# Designing a minibinder for an ArnR1-like winged helix-turn-helix protein

The target is an ArnR1-like winged helix-turn-helix domain-containing protein from the TACK group.

Target sequence: MINRICLPSDINLDGENMKCGITKYFALRALRNFEGGLREDAKRIIQQELERVGLIRKEESINGILHRMKEEGLVDPIYRLTDKGRALLEILPKRVSSLSIARANQRGKIVWVRTDIEEIE

Starting binder sequence: MSKIDKLLAKVNQLAEEADEKGSYDPEDMEADLREVLKEFSKEEAKLQLEIMKIALEEFYEDNPEVKKDPDYRINVMANEEAVKQIEKILQ

Folding the sequences together gives this model.
Amino acid sequence: MINRICLPSDINLDGENMKCGITKYFALRALRNFEGGLREDAKRIIQQELERVGLIRKEESINGILHRMKEEGLVDPIYRLTDKGRALLEILPKRVSSLSIARANQRGKIVWVRTDIEEIE
Amino acid sequence: MSKIDKLLAKVNQLAEEADEKGSYDPEDMEADLREVLKEFSKEEAKLQLEIMKIALEEFYEDNPEVKKDPDYRINVMANEEAVKQIEKILQ
């Protein structure tokens, strides 16, 4: 079976070249049904989705990703996906079955793990 | 065990050994990584390389202190060297 991850280097959305890394991809997915709220609400929803796939990120990193998504016009002031954000999510892979990630172990050292979409159920 | 799992386990092993020894040998890393990469097509290996580069960048964004902390120096260097050796093998 061929598993494909759409790497962002060639994403063209309305004439704009865009990059979509691993964490931004899951942040877009996390917010797909979010009807708006406080930054803390959006952050909590993103954090839950990241935990489901085993991608542990610090609060500051999630804040940074939300800030970048707002700068890129992917979310509005109450953190709903804009039309642009939904268009980006629509062209990204619907399913990802193999994903290599790097995380810190209990001593803070780099550990590489594979996550699998089938394990997210 | 999938070939991706074997690759990640090898990188983890190389980095752990380097951290325990306080050093690493790039030629030994290359040899080990060439063996594991035999199961990959060139395109499959290039995809994993790009994923690992992105993942490592995101790790540093999440853990900015590790690149400056001496306690992590060998671990950081070994992981970066493993990625460099994969890239070199695929040239």
């Amino acid at each position: 079976m061929i598993n494909r991850i759409c790497l962002p280097s060639d994403i063209n959305l309305d004439g704009e070249n865009m990059k979509c890394g691993i964490t931004k991809y899951f942040a877009l997915r996390a917010l797909r049904n979010f009807e708006g709220g406080l930054r803390e609400d959006a952050k909590r929803i993103i954090q839950q989705e990241l935990e489901r796939v085993g991608l542990i990120r610090k609060e500051e990193s999630i804040n940074g990703i939300l800030h970048r998504m707002k700068e890129e016009g992917l979310v509005d002031p109450i953190y709903r996906l804009t039309d642009k954000g939904r268009a980006l999510l629509e062209i990204l892979p619907k399913r990802v079955s193999s994903l290599s990630i790097a995380r810190a172990n209990q001593r803070g050292k780099i550990v590489w793990v594979r996550t699998d979409i089938e394990e997210i159920e | 065990m999938s070939k991706i799992d074997k690759l990640l386990a090898k990188v983890n092993q190389l980095a752990e050994e380097a951290d325990e020894k306080g050093s690493y040998d790039p030629e030994d890393m290359e040899a080990d990584l060439r063996e594991v990469l035999k199961e990959f097509s060139k395109e499959e290996a290039k995809l994993q390389l790009e994923i690992m580069k992105i993942a490592l960048e995101e790790f540093y964004e999440d853990n900015p202190e590790v690149k400056k902390d001496p306690d992590y120096r060998i671990n950081v260097m070994a992981n970066e060297e493993a990625v460099k050796q994969i890239e070199k093998i695929l040239q």

Every structure and outcome here is a computer prediction, untested in the laboratory.

1. The first mutant changes binder leucine 8 to glutamate, asparagine 12 to aspartate, phenylalanine 59 to tyrosine and glutamate 65 to phenylalanine. Leu8 and Asn12, in helix 1, lie against the target's Trp112 strand; Phe59, in helix 3, covers target Ala104 and Ile110; loop residue Glu65 pairs with target Lys58. In predicted binding, this is a large step backward from the parent (the best design so far), which is kept. No reliable complex emerges. Burying a charge at position 8 may be costly, but the changes cannot be separated.

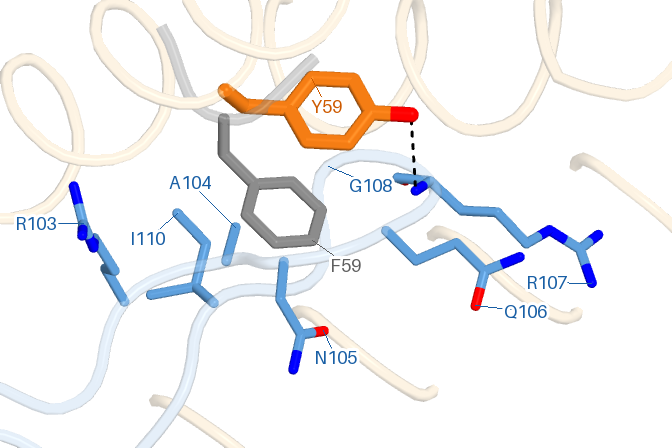
Phenylalanine 59 to tyrosine near target Arg103, Ala104 and Ile110, with the old side chain gray, the new one orange and target residues blue. These views use one predicted model apiece and draw its polar contacts as dashes; some don't hold up in repeat predictions, and the text doesn't count them.

2. This mutant changes aspartate 5 to threonine, leucine 8 to phenylalanine, phenylalanine 59 to histidine and tyrosine 60 to aspartate. Asp5 forms a salt bridge with target Arg114, Leu8 and Phe59 make their nonpolar contacts, and Tyr60 grazes target Ile110. The target is expected to find this a far looser partner. The model cannot place it with confidence, perhaps because two nonpolar patches are disturbed at once.

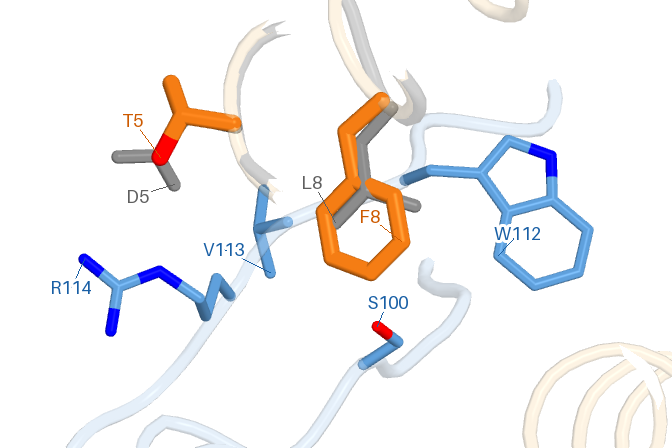
Leucine 8 to phenylalanine and aspartate 5 to threonine, overlaid on the parent's pose, beside target Trp112 and Arg114.

3. Serine 2 to aspartate alters a residue before helix 1 that only brushes target Arg114. The prediction is a gain for binding, and this mutant becomes the parent. Asp2 forms a salt bridge with Arg114, so charge complementarity is the likely reason.

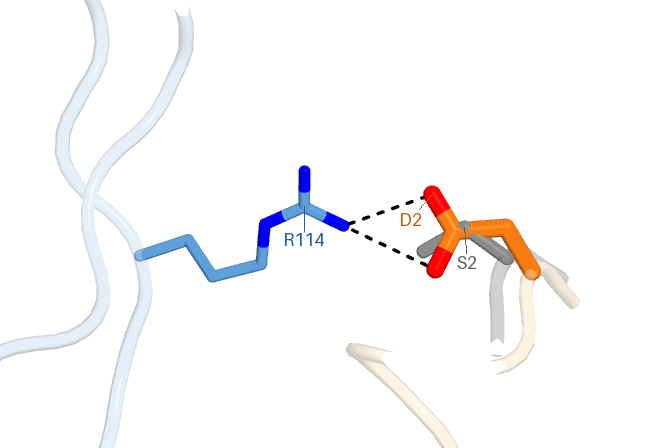
Serine 2 to aspartate beside target Arg114.

4. Aspartate 19 to tryptophan is combined with asparagine 75 to leucine. Asp19, in helix 1, pairs with target Arg107 and Lys109, while Asn75, in helix 4, hydrogen-bonds to the target's Ile110 backbone. The changes render the binder less potent in the model. Both new side chains touch Lys109, and binder Glu16 picks up a salt bridge to it, but this apparently does not replace the lost polar bonds.

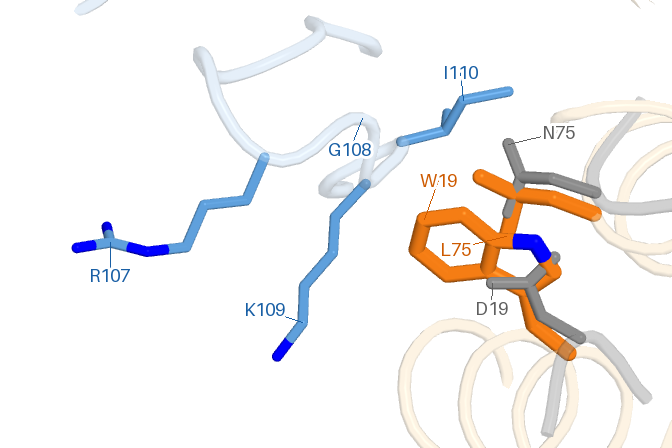
Aspartate 19 to tryptophan and asparagine 75 to leucine near target Arg107, Lys109 and Ile110.

5. Here leucine 8 changes to aspartate, glutamate 44 to arginine, phenylalanine 59 to glycine and glutamate 61 to glutamine. Leu8 and Phe59 rest on target strands, Glu44 has no lasting contact, and Glu61 pairs with target Arg68. Computed binding falls far below the parent's, with no dependable docked structure. All three mutants altering positions 8 and 59 fare this way, suggesting that at least one is an anchor.

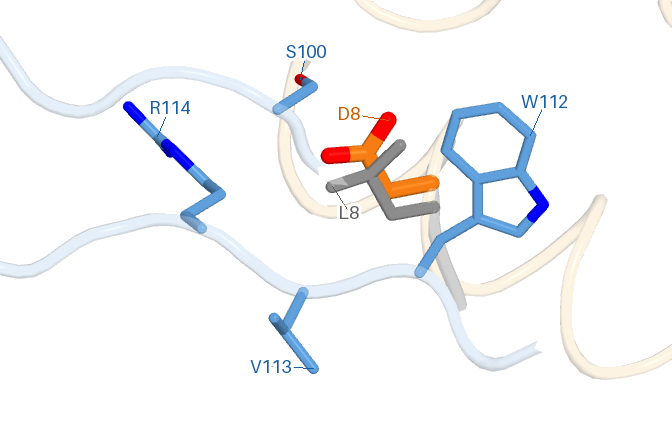
Leucine 8 to aspartate, overlaid on the parent's pose, near target Ser100, Trp112, Val113 and Arg114.

6. Methionine 52 to aspartate replaces a helix 3 residue lying against target Trp112. The target should find this binder much looser, according to a prediction that yields no convincing complex. A short, charged side chain probably cannot cover the indole ring and is costly to strip of water.

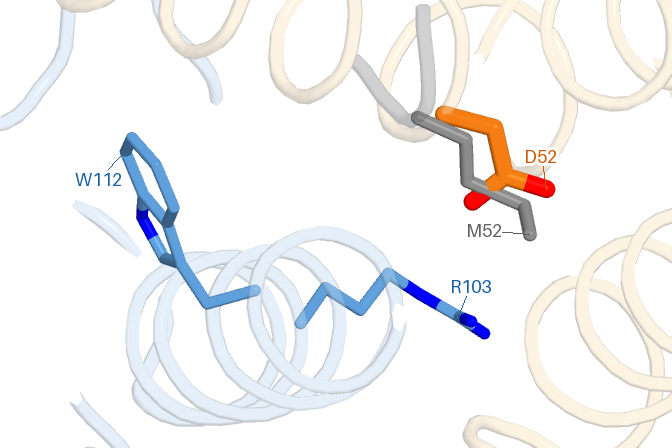
Methionine 52 to aspartate near target Arg103 and Trp112.

7. Isoleucine 4 to valine accompanies leucine 47 to phenylalanine. Ile4, in helix 1, touches target Arg114, and Leu47, in helix 3, touches target Arg4. The model sees a gain for binding, and both changes pass into the new parent. Val4 adds a contact with target Ser98, Phe47 reaches target Ile5 and Val96, and binder Gln48 gains a hydrogen bond to the Ser98 backbone. Together they seem to seat this edge more closely, although binder Asp19 loses its bridge to target Arg107.

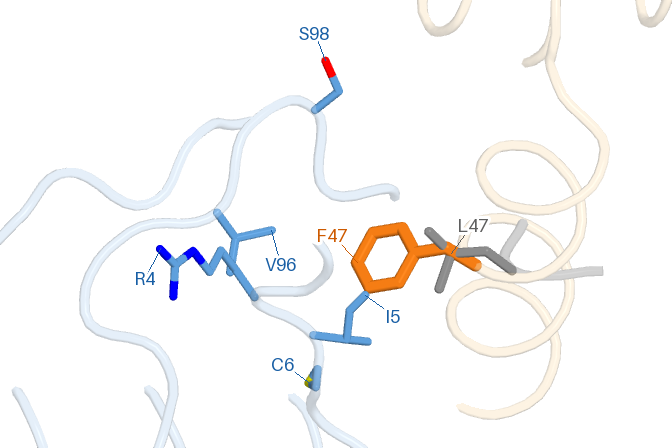
Leucine 47 to phenylalanine near target Arg4, Ile5 and Val96.

8. This mutant changes glutamate 27 to aspartate, asparagine 63 to tyrosine, glutamate 65 to aspartate and tyrosine 72 to lysine. Glu27, in helix 2, lies off the interface. In the loop after helix 3, Asn63 and Glu65 bond to target Lys58, and Tyr72 contacts target Arg107, Gly108 and Lys109. The set makes the binder more potent in the prediction and is carried forward. Tyr63 spans target Lys58 and Ala104, Lys72 retains Gly108 and Lys109, and Asp65 loses contact. The ring's added surface may help, as may new salt bridges from binder Glu61 and Asp62 to target Arg57, but no change can be credited alone.

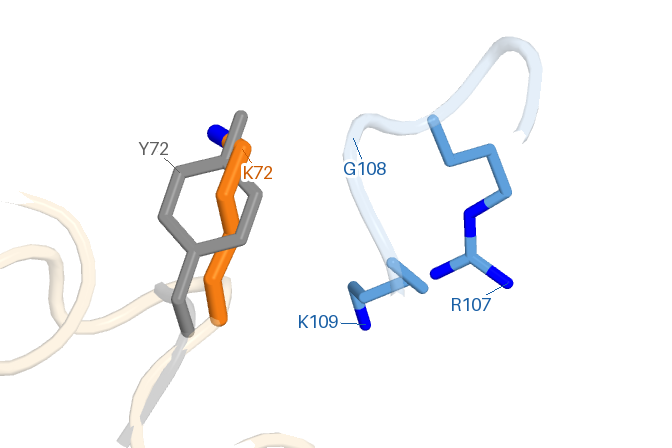
Tyrosine 72 to lysine beside target Arg107, Gly108 and Lys109.

9. Serine 23 to threonine is paired with glutamine 48 to glutamate. Ser23 sits in a loop without steady target contact, whereas Gln48 hydrogen-bonds to target Ser100 and the Ser98 backbone. For modelled binding, this is a step backward. Glu48 keeps only the Ser100 bond. Glutamate lacks the amide's hydrogen-bond donor, a plausible cause, though Thr23 may contribute.

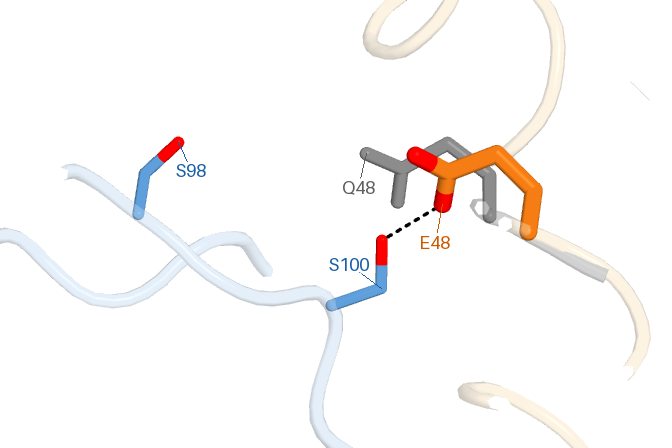
Glutamine 48 to glutamate near target Ser98 and Ser100.

10. Valine 4 to threonine alters the residue touching target Ser98 and Arg114. The target is predicted to find this an essentially unchanged partner, and Val4 stays. Threonine has nearly the same shape and keeps both contacts, so this site seems to tolerate a hydroxyl group.

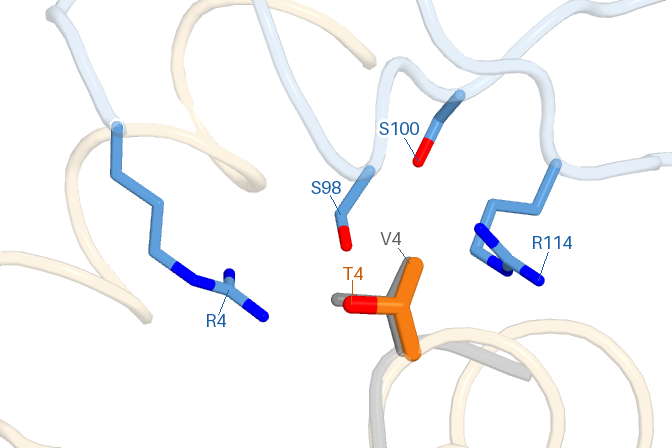
Valine 4 to threonine near target Ser98 and Arg114.

11. Tyrosine 63 to glutamate replaces the ring lying across target Lys58 and Ala104. The calculation shows a large loss for binding. Glu63 forms a salt bridge with Lys58 but leaves Ala104. An exposed ion pair is probably a poor substitute for broad packing here.

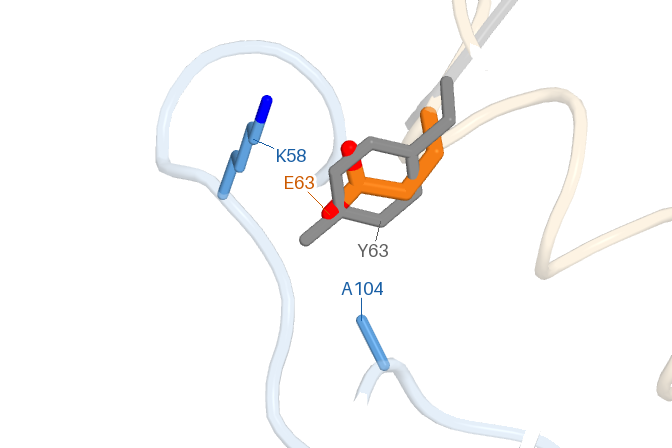
Tyrosine 63 to glutamate beside target Lys58 and Ala104.

12. Aspartate 62 to tyrosine acts at the end of helix 3, where Asp62 pairs with target Arg57 and hydrogen-bonds to target Ser61 and the Lys58 backbone. The change renders the binder far less potent in the model. Tyr62 touches target Thr23, Arg57, Ser61 and Ile65, but makes none of those bonds, and binder Glu61 also loses Arg57. This polar site appears to need a compact acid.

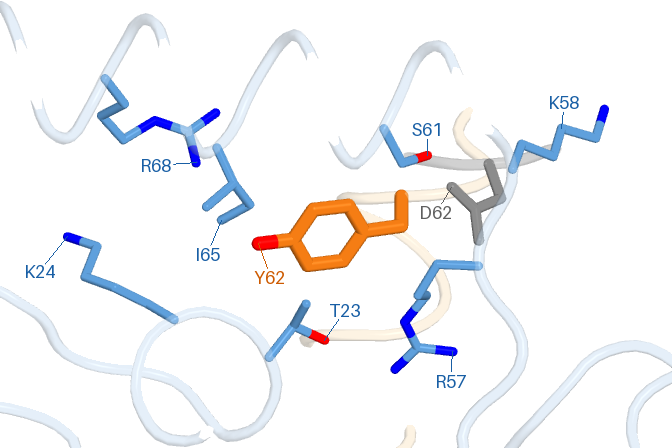
Aspartate 62 to tyrosine among target Thr23, Arg57, Lys58, Ser61 and Ile65.

13. Alanine 55 to leucine enlarges a helix 3 residue facing target Trp112. Predicted binding takes a large step backward from the parent. Leu55 contacts target Ile22, Ser100 and Ile101 as well as Trp112. The added contacts do not explain the loss, though the larger side chain may crowd a space suited to a methyl group.

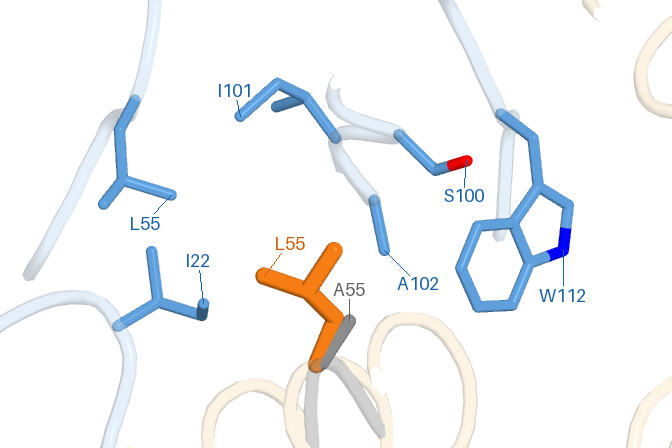
Alanine 55 to leucine among target Ile22, Ser100, Ile101 and Trp112.

14. Methionine 52 to tryptophan revisits another neighbor of target Trp112. The target is expected to find this a looser partner. Trp52 keeps that contact and hydrogen-bonds to target Ser100, but binder Asp5, Leu8 and Val11 each lose a contact. Its bulk may nudge helix 1 aside. Since aspartate fares worse still, the position seems to favor a flexible nonpolar chain.

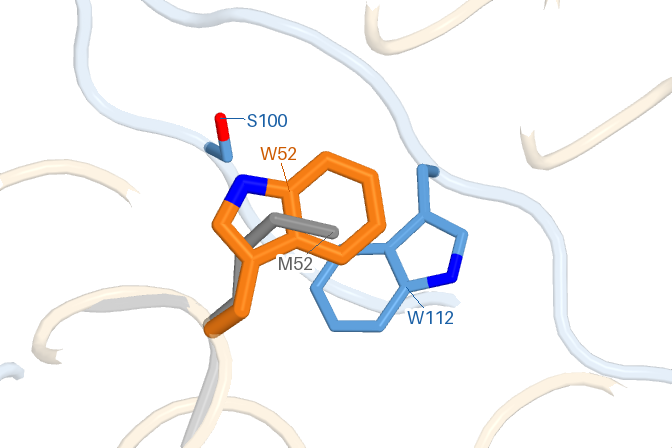
Methionine 52 to tryptophan beside target Ser100 and Trp112.

15. Glutamate 58 to tyrosine replaces a helix 3 residue that hydrogen-bonds to the backbone of target Ile22 and Thr23 and to the Thr23 side chain, and pairs with target Arg57. The model sees a heavy loss for binding. Tyr58 instead lies along target Gly54 to Arg57, making new hydrogen bonds. These apparently cannot replace a carboxylate that ties two target segments together.

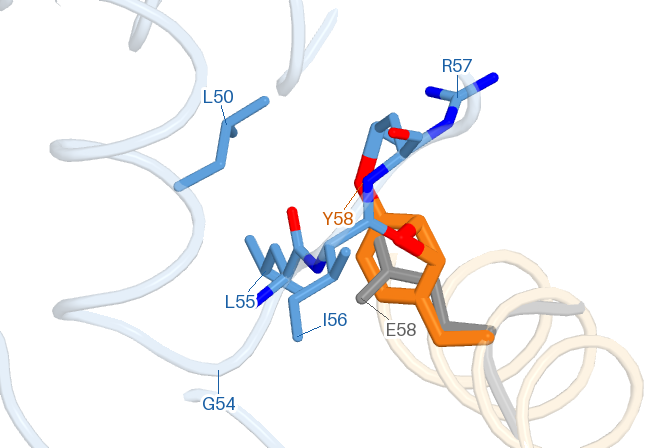
Glutamate 58 to tyrosine, with the parent overlaid on the new pose, near target Gly54, Leu55, Ile56 and Arg57.

16. Valine 4 to isoleucine is combined with leucine 90 to alanine. Val4 touches target Ser98 and Arg114, while Leu90, in helix 4, has no regular target contact. The pair leaves the binder less potent in the prediction. Ile4 loses Ser98, and binder Gln48 loses its bond to that residue's backbone, reversing gains seen in mutant 7. An extra carbon may be too much here, although Ala90 could also loosen the binder's own fold.

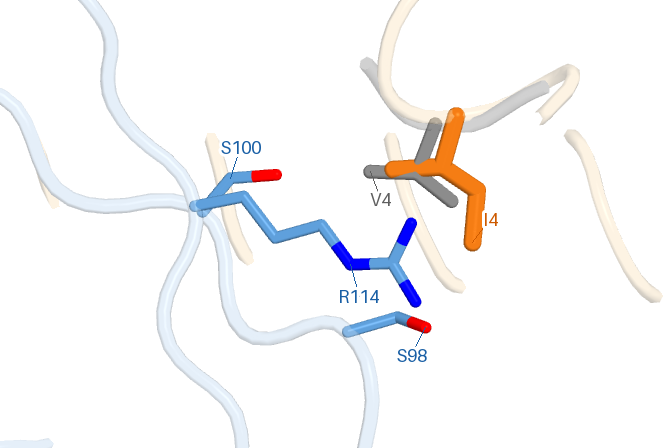
Valine 4 to isoleucine near target Ser98, Ser100 and Arg114.

The best design is mutant 8, which carries Asp2, Val4, Asp27, Phe47, Tyr63, Asp65 and Lys72. It is predicted to bind far better than the starting design, with a confidently modelled interface.

Final binder sequence: MDKVDKLLAKVNQLAEEADEKGSYDPDDMEADLREVLKEFSKEEAKFQLEIMKIALEEFYEDYPDVKKDPDKRINVMANEEAVKQIEKILQ

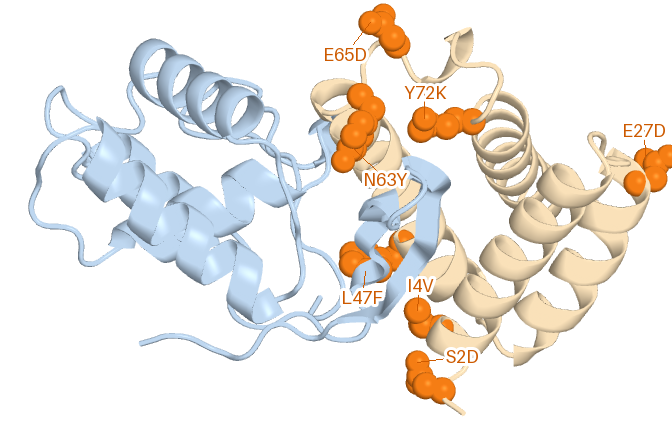
The final complex, with the target pale blue, the binder pale orange and side chains that differ from the start as orange spheres.

For this target, the predictions favor a closely fitted nonpolar core. Binder Leu8, Met52 and a small Ala55 surround target Trp112, while Phe59 covers target Ala104 and Ile110. The evidence is direct for positions 52 and 55, but comes only from combined changes for 8 and 59. At the edges, the models favor a ring at 63 and, less certainly, a ring at 47 with a valine-sized residue at 4.

Around this core, they favor acids facing the target's basic residues, with Asp2 near Arg114 and Glu58 and Asp62 at Arg57. The polar bonds of binder Asp19, Gln48 and Asn75 also appear worth keeping. The changes to avoid are those that put charge or extra bulk against Trp112, exchange the ring at 63 for an acid, or replace the acids at 58 and 62 with aromatic rings, even when new contacts result.